# Designing a nanobody against human neuroglobin

The target is human neuroglobin: MERPEPELIRQSWRAVSRSPLEHGTVLFARLFALEPDLLPLFQYNCRQFSSPEDCLSSPEFLDHIRKVMLVIDAAVTNVEDLSSLEEYLASLGRKHRAVGVKLSSFSTVGESLLYMLEKCLGPAFTPATRAAWSQLYGAVVQAMSRGWDGE

The starting nanobody, numbered sequentially rather than by an antibody scheme: EVQLVESGGGLVQPGGSLRLSCAASGFTFKIAAMSWVRQAPGKGLEWIGRIIMFGVTDYNPSLESLVTISRDNSKNTLYLQMNSLRAEDTATYYCARAKYRLGSSDVDYVDYWGQGTTVTVSS

Here is the predicted structure of the unmutated complex.
């Protein structure tokens, strides 16, 4: 069974996607706790945030959170076949590389995604659901990794 | 620049166990999907299994009870544990990096191969 079970993904995402900004904020708060060096990469009007709390309250960063949650939603919508998203995801990878994000940081992003899902779902976040999300996320990162080709 | 170097092969008696290692370099190991593939003398390639990020594994059903794939991201190393070895497990064993896509579990999805390490199961 190489494919994630689509219904495990769809059911779990339904709960999260009702409050995407709230859950995306949980994801990014965890991300900055695990990898603080990512905070300086978020600059708006040539200014850096002084703390994760300052960043997470910024209107510009909240727009970024919304975009991230929409990308995840698109991956969930296409869970049975991501081929239509692969060029888009490669382009997204190139954009992240251009602003200085390391490919290895997407391991931390994945851990933060799984953490957020666990907090949202509690006991419903079963080992099977965790494995399904890891499979989907791994495929998304594989497509994004093309942005670092030639490194 | 991508390098995959297998080790741990050799002669082993039937019923024995063996752990193969693969040292990886030249790419971001911890996000990569990695596979083991073997080739018995005079036979085609046989996919053993794959491990992706966060430790999720998928195995060839005919081998699932005999093998365990694991990884240590801090050492950039992939492992294959084999138990209860039989003469038919004699083969060259290859470490491979996979072009991971949902549903991919075939040797056709390998983009880099190691040189292989030979396991001989014989009395």
């Amino acid at each position: 069974m190489e494919r994630p079970e689509p219904e495990l993904i769809r059911q779990s995402w339904r709960a999260v996607s009702r409050s995407p900004l709230e859950h995306g904020t949980v994801l990014f708060a965890r991300l900055f706790a695990l990898e603080p060096d990512l905070l300086p990469l978020f600059q708006y009007n040539c200014r850096q945030f002084s703390s994760p709390e300052d960043c997470l309250s910024s209107p510009e960063f909240l727009d970024h959170i919304r975009k991230v949650m929409l990308v995840i939603d698109a991956a969930v919508t296409n869970v049975e076949d991501l081929s239509s998203l692969e060029e888009y995801l490669a382009s997204l990878g190139r954009k992240h590389r251009a602003v200085g994000v390391k490919l290895s940081s997407f391991s931390t992003v994945g851990e933060s995604l799984l953490y957020m899902l666990e907090k949202c779902l509690g006991p419903a976040f079963t080992p099977a659901t965790r494995a399904a999300w890891s499979q989907l996320y791994g495929a998304v990162v594989q497509a994004m990794s093309r942005g670092w080709d030639g490194e | 620049e991508v390098q995959l170097v297998e080790s741990g092969g050799g002669l082993v008696q039937p019923g024995g166990s063996l752990r193969l290692s693969c040292a990886a370099s030249g790419f971001t190991f911890k996000i990569a999907a990695m596979s083991w593939v073997r080739q018995a003398p005079g036979k085609g390639l046989e996919w053993i299994g794959r491990i992706i990020m966060f430790g999720v594994t998928d195995y060839n059903p005919s081998l699932e009870s005999l093998v365990t794939i694991s990884r240590d991201n801090s050492k950039n190393t992939l492992y294959l544990q084999m138990n209860s070895l039989r003469a038919e497990d004699t083969a060259t064993y290859y470490c491979a990096r996979a072009k991971y896509r949902l549903g991919s579990s075939d040797v056709d999805y390998v983009d880099y191969w190691g040189q292989g390490t030979t396991v001989t199961v014989s009395s």

All structures and binding changes here are computed predictions, not experimental observations.

## Step 1

Problem: How is the predicted favourability of binding affected by leucine in place of the binder's Asp106?

Solution: It rises slightly. Neither CDR3 residue makes steady target contact, so the cause is unclear. This design becomes the reference, the best so far, on which the next swap is made and judged.

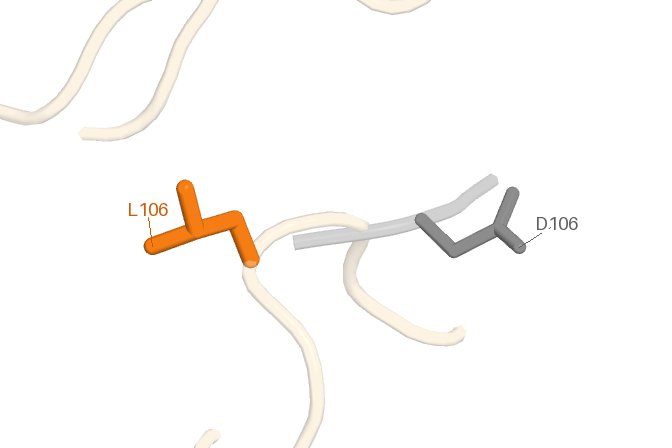
Leucine (orange) in place of Asp106 (gray, overlaid on the new pose), with no target residue (blue) near enough to draw. Throughout, dashed lines are the polar contacts of just the one model drawn; only those that persist from model to model count as bonds in the text.

## Step 2

Problem: Does glutamine in place of Phe54, in CDR2, improve modelled binding?

Solution: No, it is neither better nor worse. Phenylalanine lies against the target's Gly110, Glu111, Leu114 and Tyr137. Glutamine touches the target's Leu114 and Ser134, and a new hydrogen bond from binder Arg50 to target Gln135 may compensate. Phenylalanine stays.

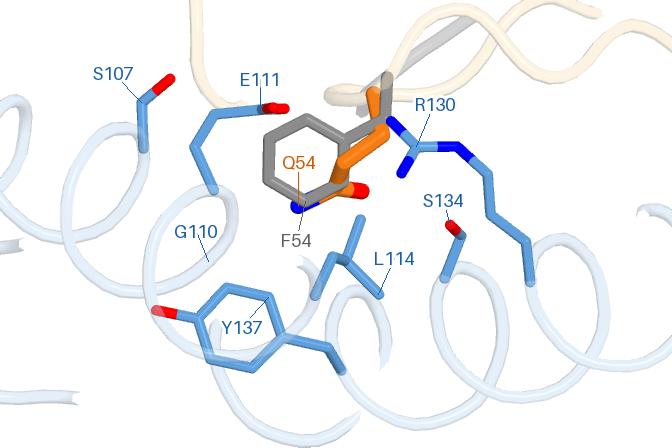
Glutamine in place of Phe54, near target Leu114 and Ser134.

## Step 3

Problem: If we put glycine in place of Phe54, should we expect improvement?

Solution: No, expect a decline. Glycine only grazes target Arg130 and the binder shifts, probably because no side chain remains to cover target Leu114.

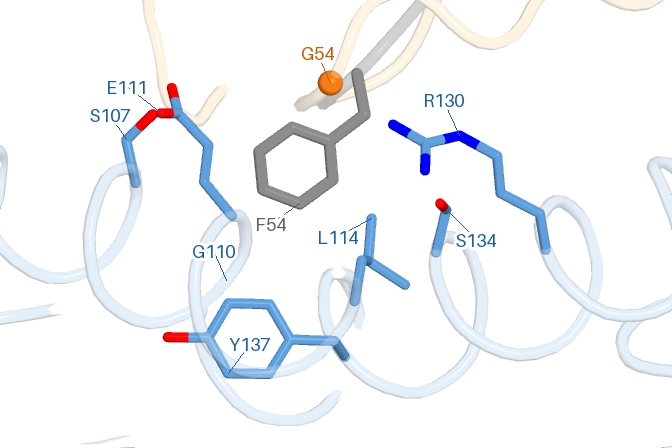
Glycine in place of Phe54, with target Leu114 and Arg130.

## Step 4

Problem: Does asparagine in place of Phe54 enhance predicted affinity over the reference?

Solution: No, it is diminished. In a shifted pose, asparagine touches target Leu114 and hydrogen-bonds to target Ser134 but loses the ring's other contacts. Why it fares worse than glutamine is unclear.

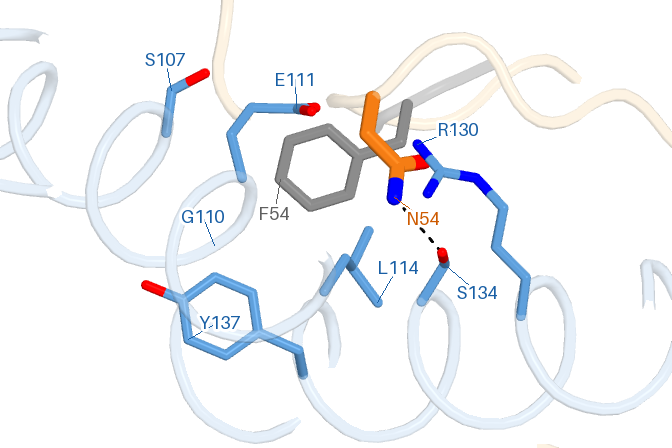
Asparagine in place of Phe54, near target Leu114 and Ser134.

## Step 5

Problem: How does serine in place of Lys30, in CDR1, affect the computed favourability of binding?

Solution: It probably goes down. Lysine rests on the target's Ser104 and Ser107, which the shorter serine scarcely reaches.

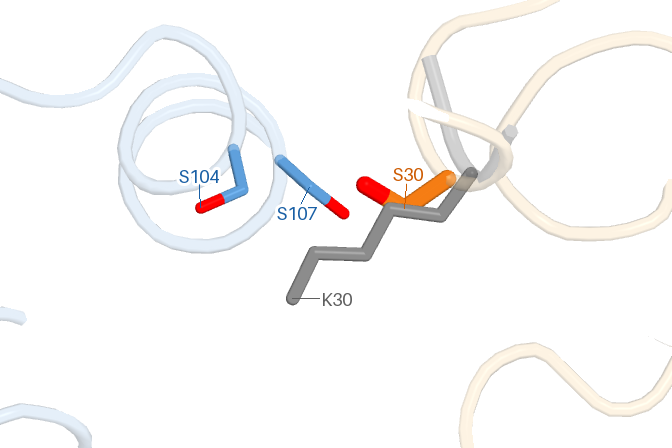
Serine in place of Lys30, beside target Ser104 and Ser107.

## Step 6

Problem: Is tyrosine in place of Met53, in CDR2, a predicted improvement?

Solution: No, a large regression. Methionine fits against the target's Ser107, Tyr137 and Val141, whereas the tyrosine variant cannot be placed reliably. The rigid ring may be too bulky here.

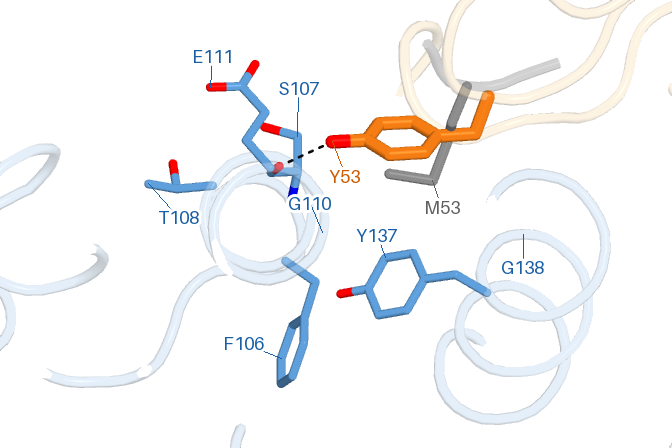
Tyrosine in place of Met53, with target Ser107 and Tyr137.

## Step 7

Problem: With isoleucine in place of Met53, should we expect a better binder?

Solution: Yes, improvement is expected. Of methionine's partners, isoleucine keeps only target Tyr137, but binder Phe54 gains target Ser134 and binder Leu102 gains target Pro4. A compact, less flexible hydrophobic residue may seat the loop better. The swap joins the reference.

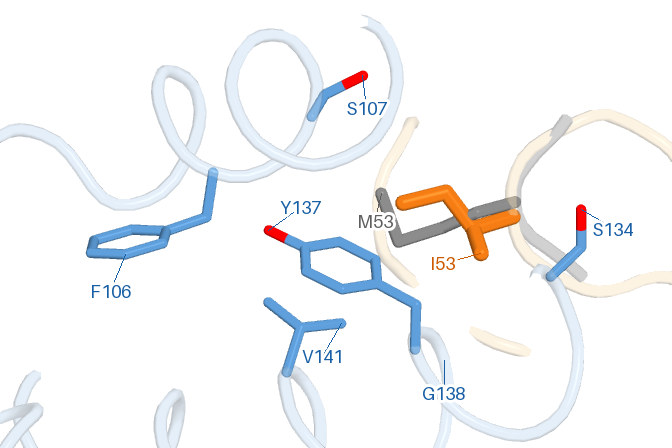
Isoleucine in place of Met53, near target Tyr137.

## Step 8

Problem: Does leucine in place of Ile52, in CDR2, enhance modelled affinity?

Solution: No, it is comparable. Both isomers lean on target Gln135, although the binder shifts and trades contacts elsewhere. Isoleucine stays.

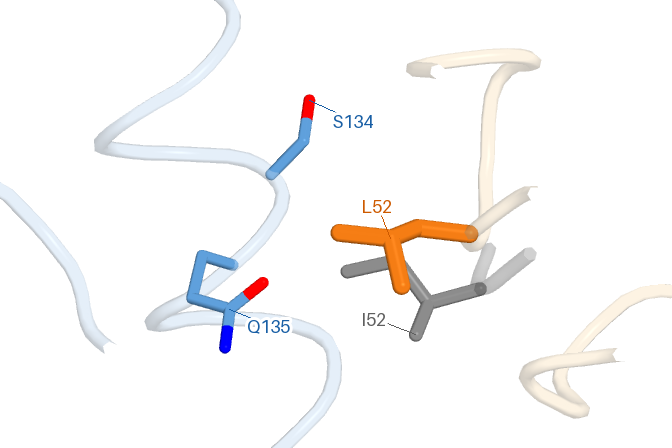
Leucine in place of Ile52, beside target Ser134 and Gln135.

## Step 9

Problem: How does predicted binding respond to phenylalanine in place of Val56 (CDR2) and isoleucine in place of Gly103 (CDR3)?

Solution: It weakens. Position 56 keeps target Ala131 and trades target Gln135 for Arg130 and Ser134. Position 103, formerly grazing target Arg3, meets target Glu5 and Pro6. The binder shifts, and its Tyr100 loses a hydrogen bond to the backbone of target Gln135. Neither swap can be blamed alone.

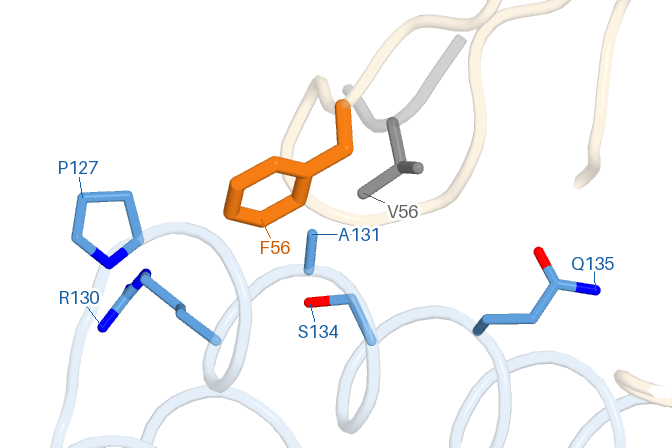
Phenylalanine in place of Val56, near target Arg130, Ala131 and Ser134.

## Step 10

Problem: Does arginine in place of Phe54 represent an improvement in computed binding?

Solution: No, a severe regression, with no dependable pose. Despite nearby target Glu111, a long, charged side chain may be a poor match for the patch around target Leu114 and Tyr137.

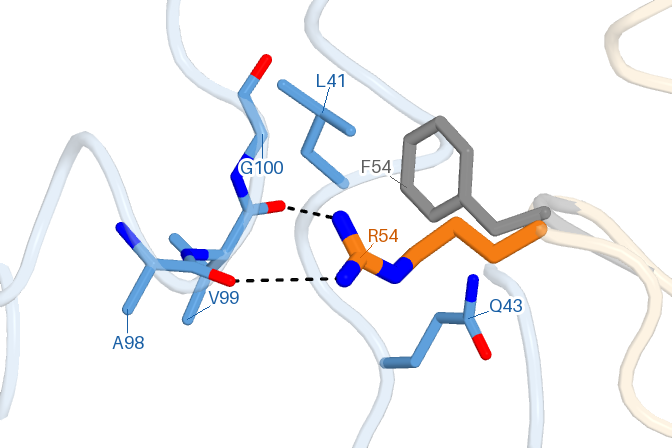
Arginine in place of Phe54, with the old binder overlaid on the new pose near target Leu41, Gln43 and Val99.

## Step 11

Problem: If we introduced histidine in place of Lys30 and asparagine in place of Phe54, should the binder improve?

Solution: No, expect a decline. Histidine keeps target Ser104 but loses Ser107. Asparagine hydrogen-bonds to the target's Glu111 and Ser107 backbone, yet gives up target Ser134 and Tyr137. Asparagine alone was already unfavourable, but histidine's share is unknown.

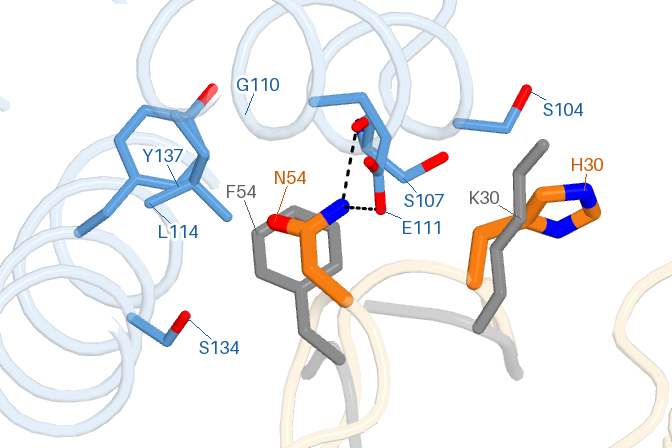
Histidine in place of Lys30 and asparagine in place of Phe54, with target Ser104, Ser107 and Glu111.

## Step 12

Problem: Do aspartate in place of Gly55 (CDR2) and phenylalanine in place of Val110 (CDR3) enhance predicted affinity?

Solution: No, it is comparable. The pose moves, but neither position holds steady contact with the target before or after. Neither swap is kept.

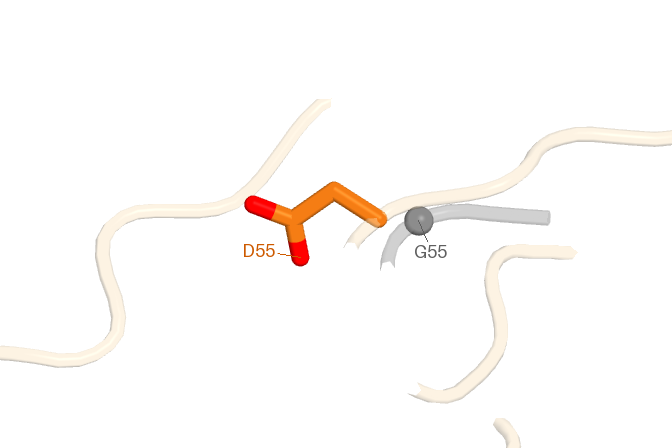
Aspartate in place of Gly55, with no target residue near enough to draw.

## Step 13

Problem: How is the modelled favourability of binding affected by serine in place of Ile52?

Solution: It goes down. Serine loses target Gln135 and merely brushes target Ser134 as the binder shifts. Since leucine was tolerated, this position seems to need nonpolar bulk.

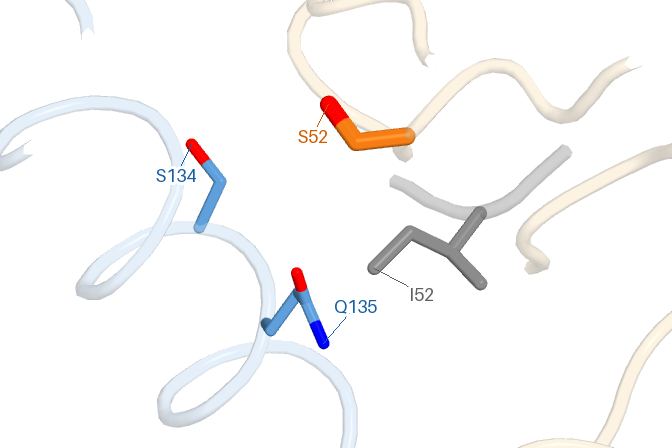
Serine in place of Ile52, beside target Ser134 and Gln135.

## Step 14

Problem: Do arginine in place of Lys99 and tyrosine in place of Asp108, both in CDR3, improve predicted binding?

Solution: Yes, an improvement. Arginine settles against target Gln142, which lysine hardly reached. Tyrosine skims target Glu2 and Gln135, whereas aspartate had no steady contact. The pose shifts, and binder Leu102 gains a backbone-to-backbone hydrogen bond with target Leu82. The credit cannot be divided, and both swaps enter the reference.

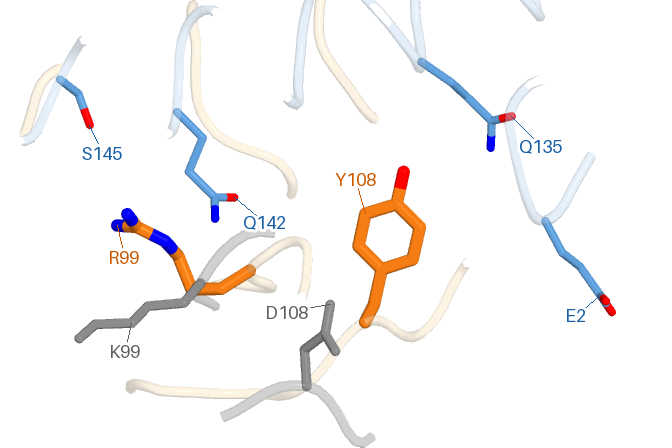
Arginine in place of Lys99 and tyrosine in place of Asp108, with target Glu2, Gln135 and Gln142.

## Step 15

Problem: Should we expect improvement from aspartate in place of Gly55 on its own?

Solution: No, expect no meaningful change. Neither residue engages the target steadily, so the added charge has no obvious partner. Glycine stays.

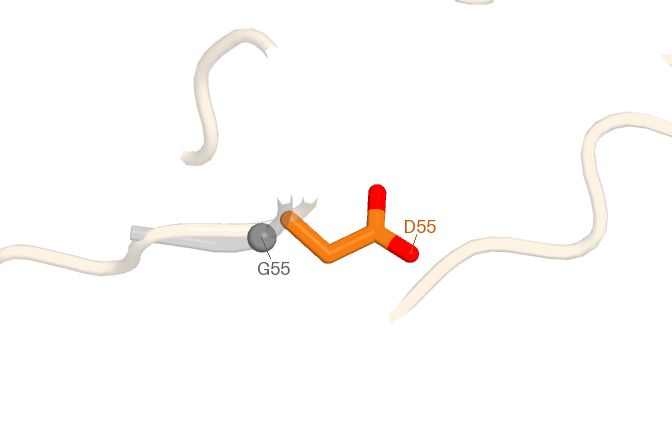
Aspartate in place of Gly55, with no target residue within drawing range.

## Step 16

Problem: Does threonine in place of Phe54 enhance computed affinity over the reference?

Solution: No, it is comparable. Threonine covers less surface, keeping target Leu114 and hydrogen-bonding to target Ser134. Asparagine did likewise and fared worse, so the difference may lie with binder Ile53, which here gains target Ser107 and Val141. Phenylalanine stays.

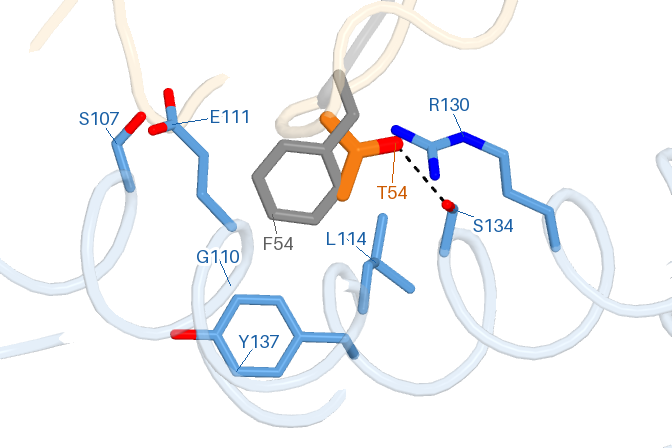
Threonine in place of Phe54, near target Leu114 and Ser134.

## Step 17

Problem: How does asparagine in place of Lys30 affect the predicted favourability of binding?

Solution: It is essentially unaffected. Asparagine loses target Ser107 but still touches target Ser104 and hydrogen-bonds to its backbone, plausibly an even trade. Lysine stays.

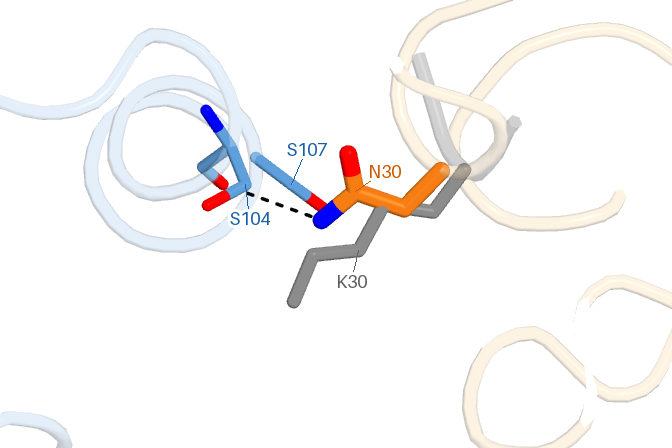
Asparagine in place of Lys30, beside target Ser104 and Ser107.

## Step 18

Problem: Is threonine in place of Gly103 an improvement in modelled binding?

Solution: No, it is neither better nor worse. Both residues only brush target Asp81 and Ser83, and new hydrogen bonds elsewhere bring no net gain. Glycine stays.

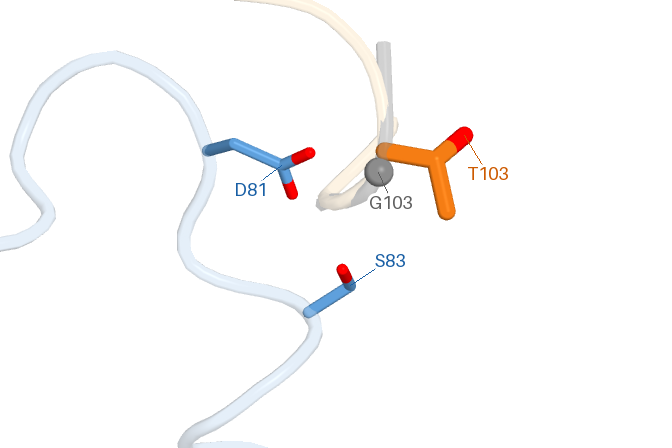
Threonine in place of Gly103, near target Asp81 and Ser83.

## Step 19

Problem: If we put glycine in place of Phe54 in the current reference, should the binder improve?

Solution: No, expect a decline. Glycine's backbone hydrogen-bonds to target Arg130, but this apparently cannot replace the ring's broad contact with the target's Ser107, Gly110, Glu111, Leu114, Ser134 and Tyr137.

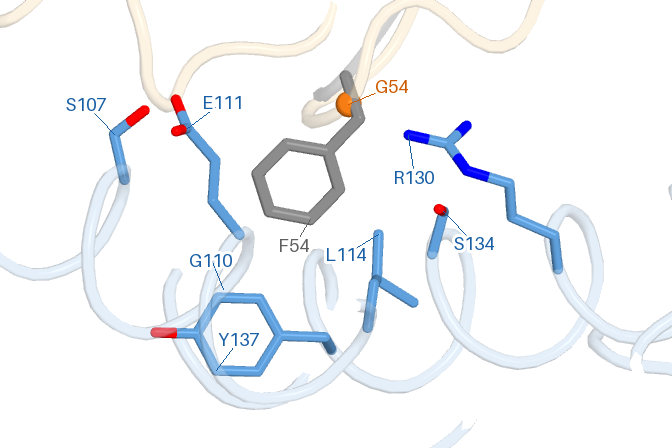
Glycine in place of Phe54, with target Leu114, Arg130 and Tyr137.

## What this target wants

The best design comes from step 14: EVQLVESGGGLVQPGGSLRLSCAASGFTFKIAAMSWVRQAPGKGLEWIGRIIIFGVTDYNPSLESLVTISRDNSKNTLYLQMNSLRAEDTATYYCARARYRLGSSLVYYVDYWGQGTTVTVSS

It carries leucine in place of Asp106, isoleucine in place of Met53, arginine in place of Lys99 and tyrosine in place of Asp108. It is predicted to bind far better than the start, with a confidently modelled interface.

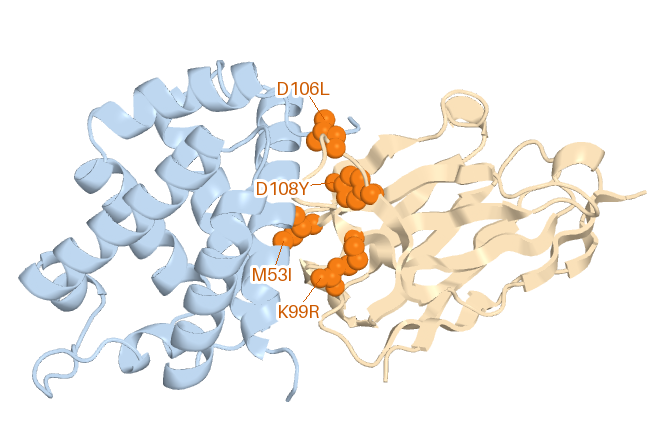
The final complex, with neuroglobin pale blue, the nanobody pale orange and its changed side chains as orange spheres.

The predictions favour a largely hydrophobic CDR2 against the target's helices. Binder position 52 suits isoleucine or leucine beside target Gln135, and position 53 suits compact isoleucine against target Tyr137. At position 54, phenylalanine spans the patch around target Leu114, though glutamine and threonine do about as well.

In CDR1, Thr28, Lys30 and Ile31 cover the target's Leu103, Ser104, Ser107 and Val141. Position 30 appears to need a side chain that reaches target Ser104, as lysine and asparagine do.

In CDR3, the predictions favour Arg99 and Tyr108 together, and Leu106 slightly. Binder Arg99 and Tyr100 meet target Gln142, binder Leu102 lies against target Leu82, Glu86 and Ala139, and binder Leu106 ends up on target Arg3 and Pro4.

The predictions weigh most heavily against tyrosine at binder position 53 and arginine at 54. They also disfavour glycine or asparagine at 54, serine at 52 and probably at 30, and phenylalanine at 56 combined with isoleucine at 103.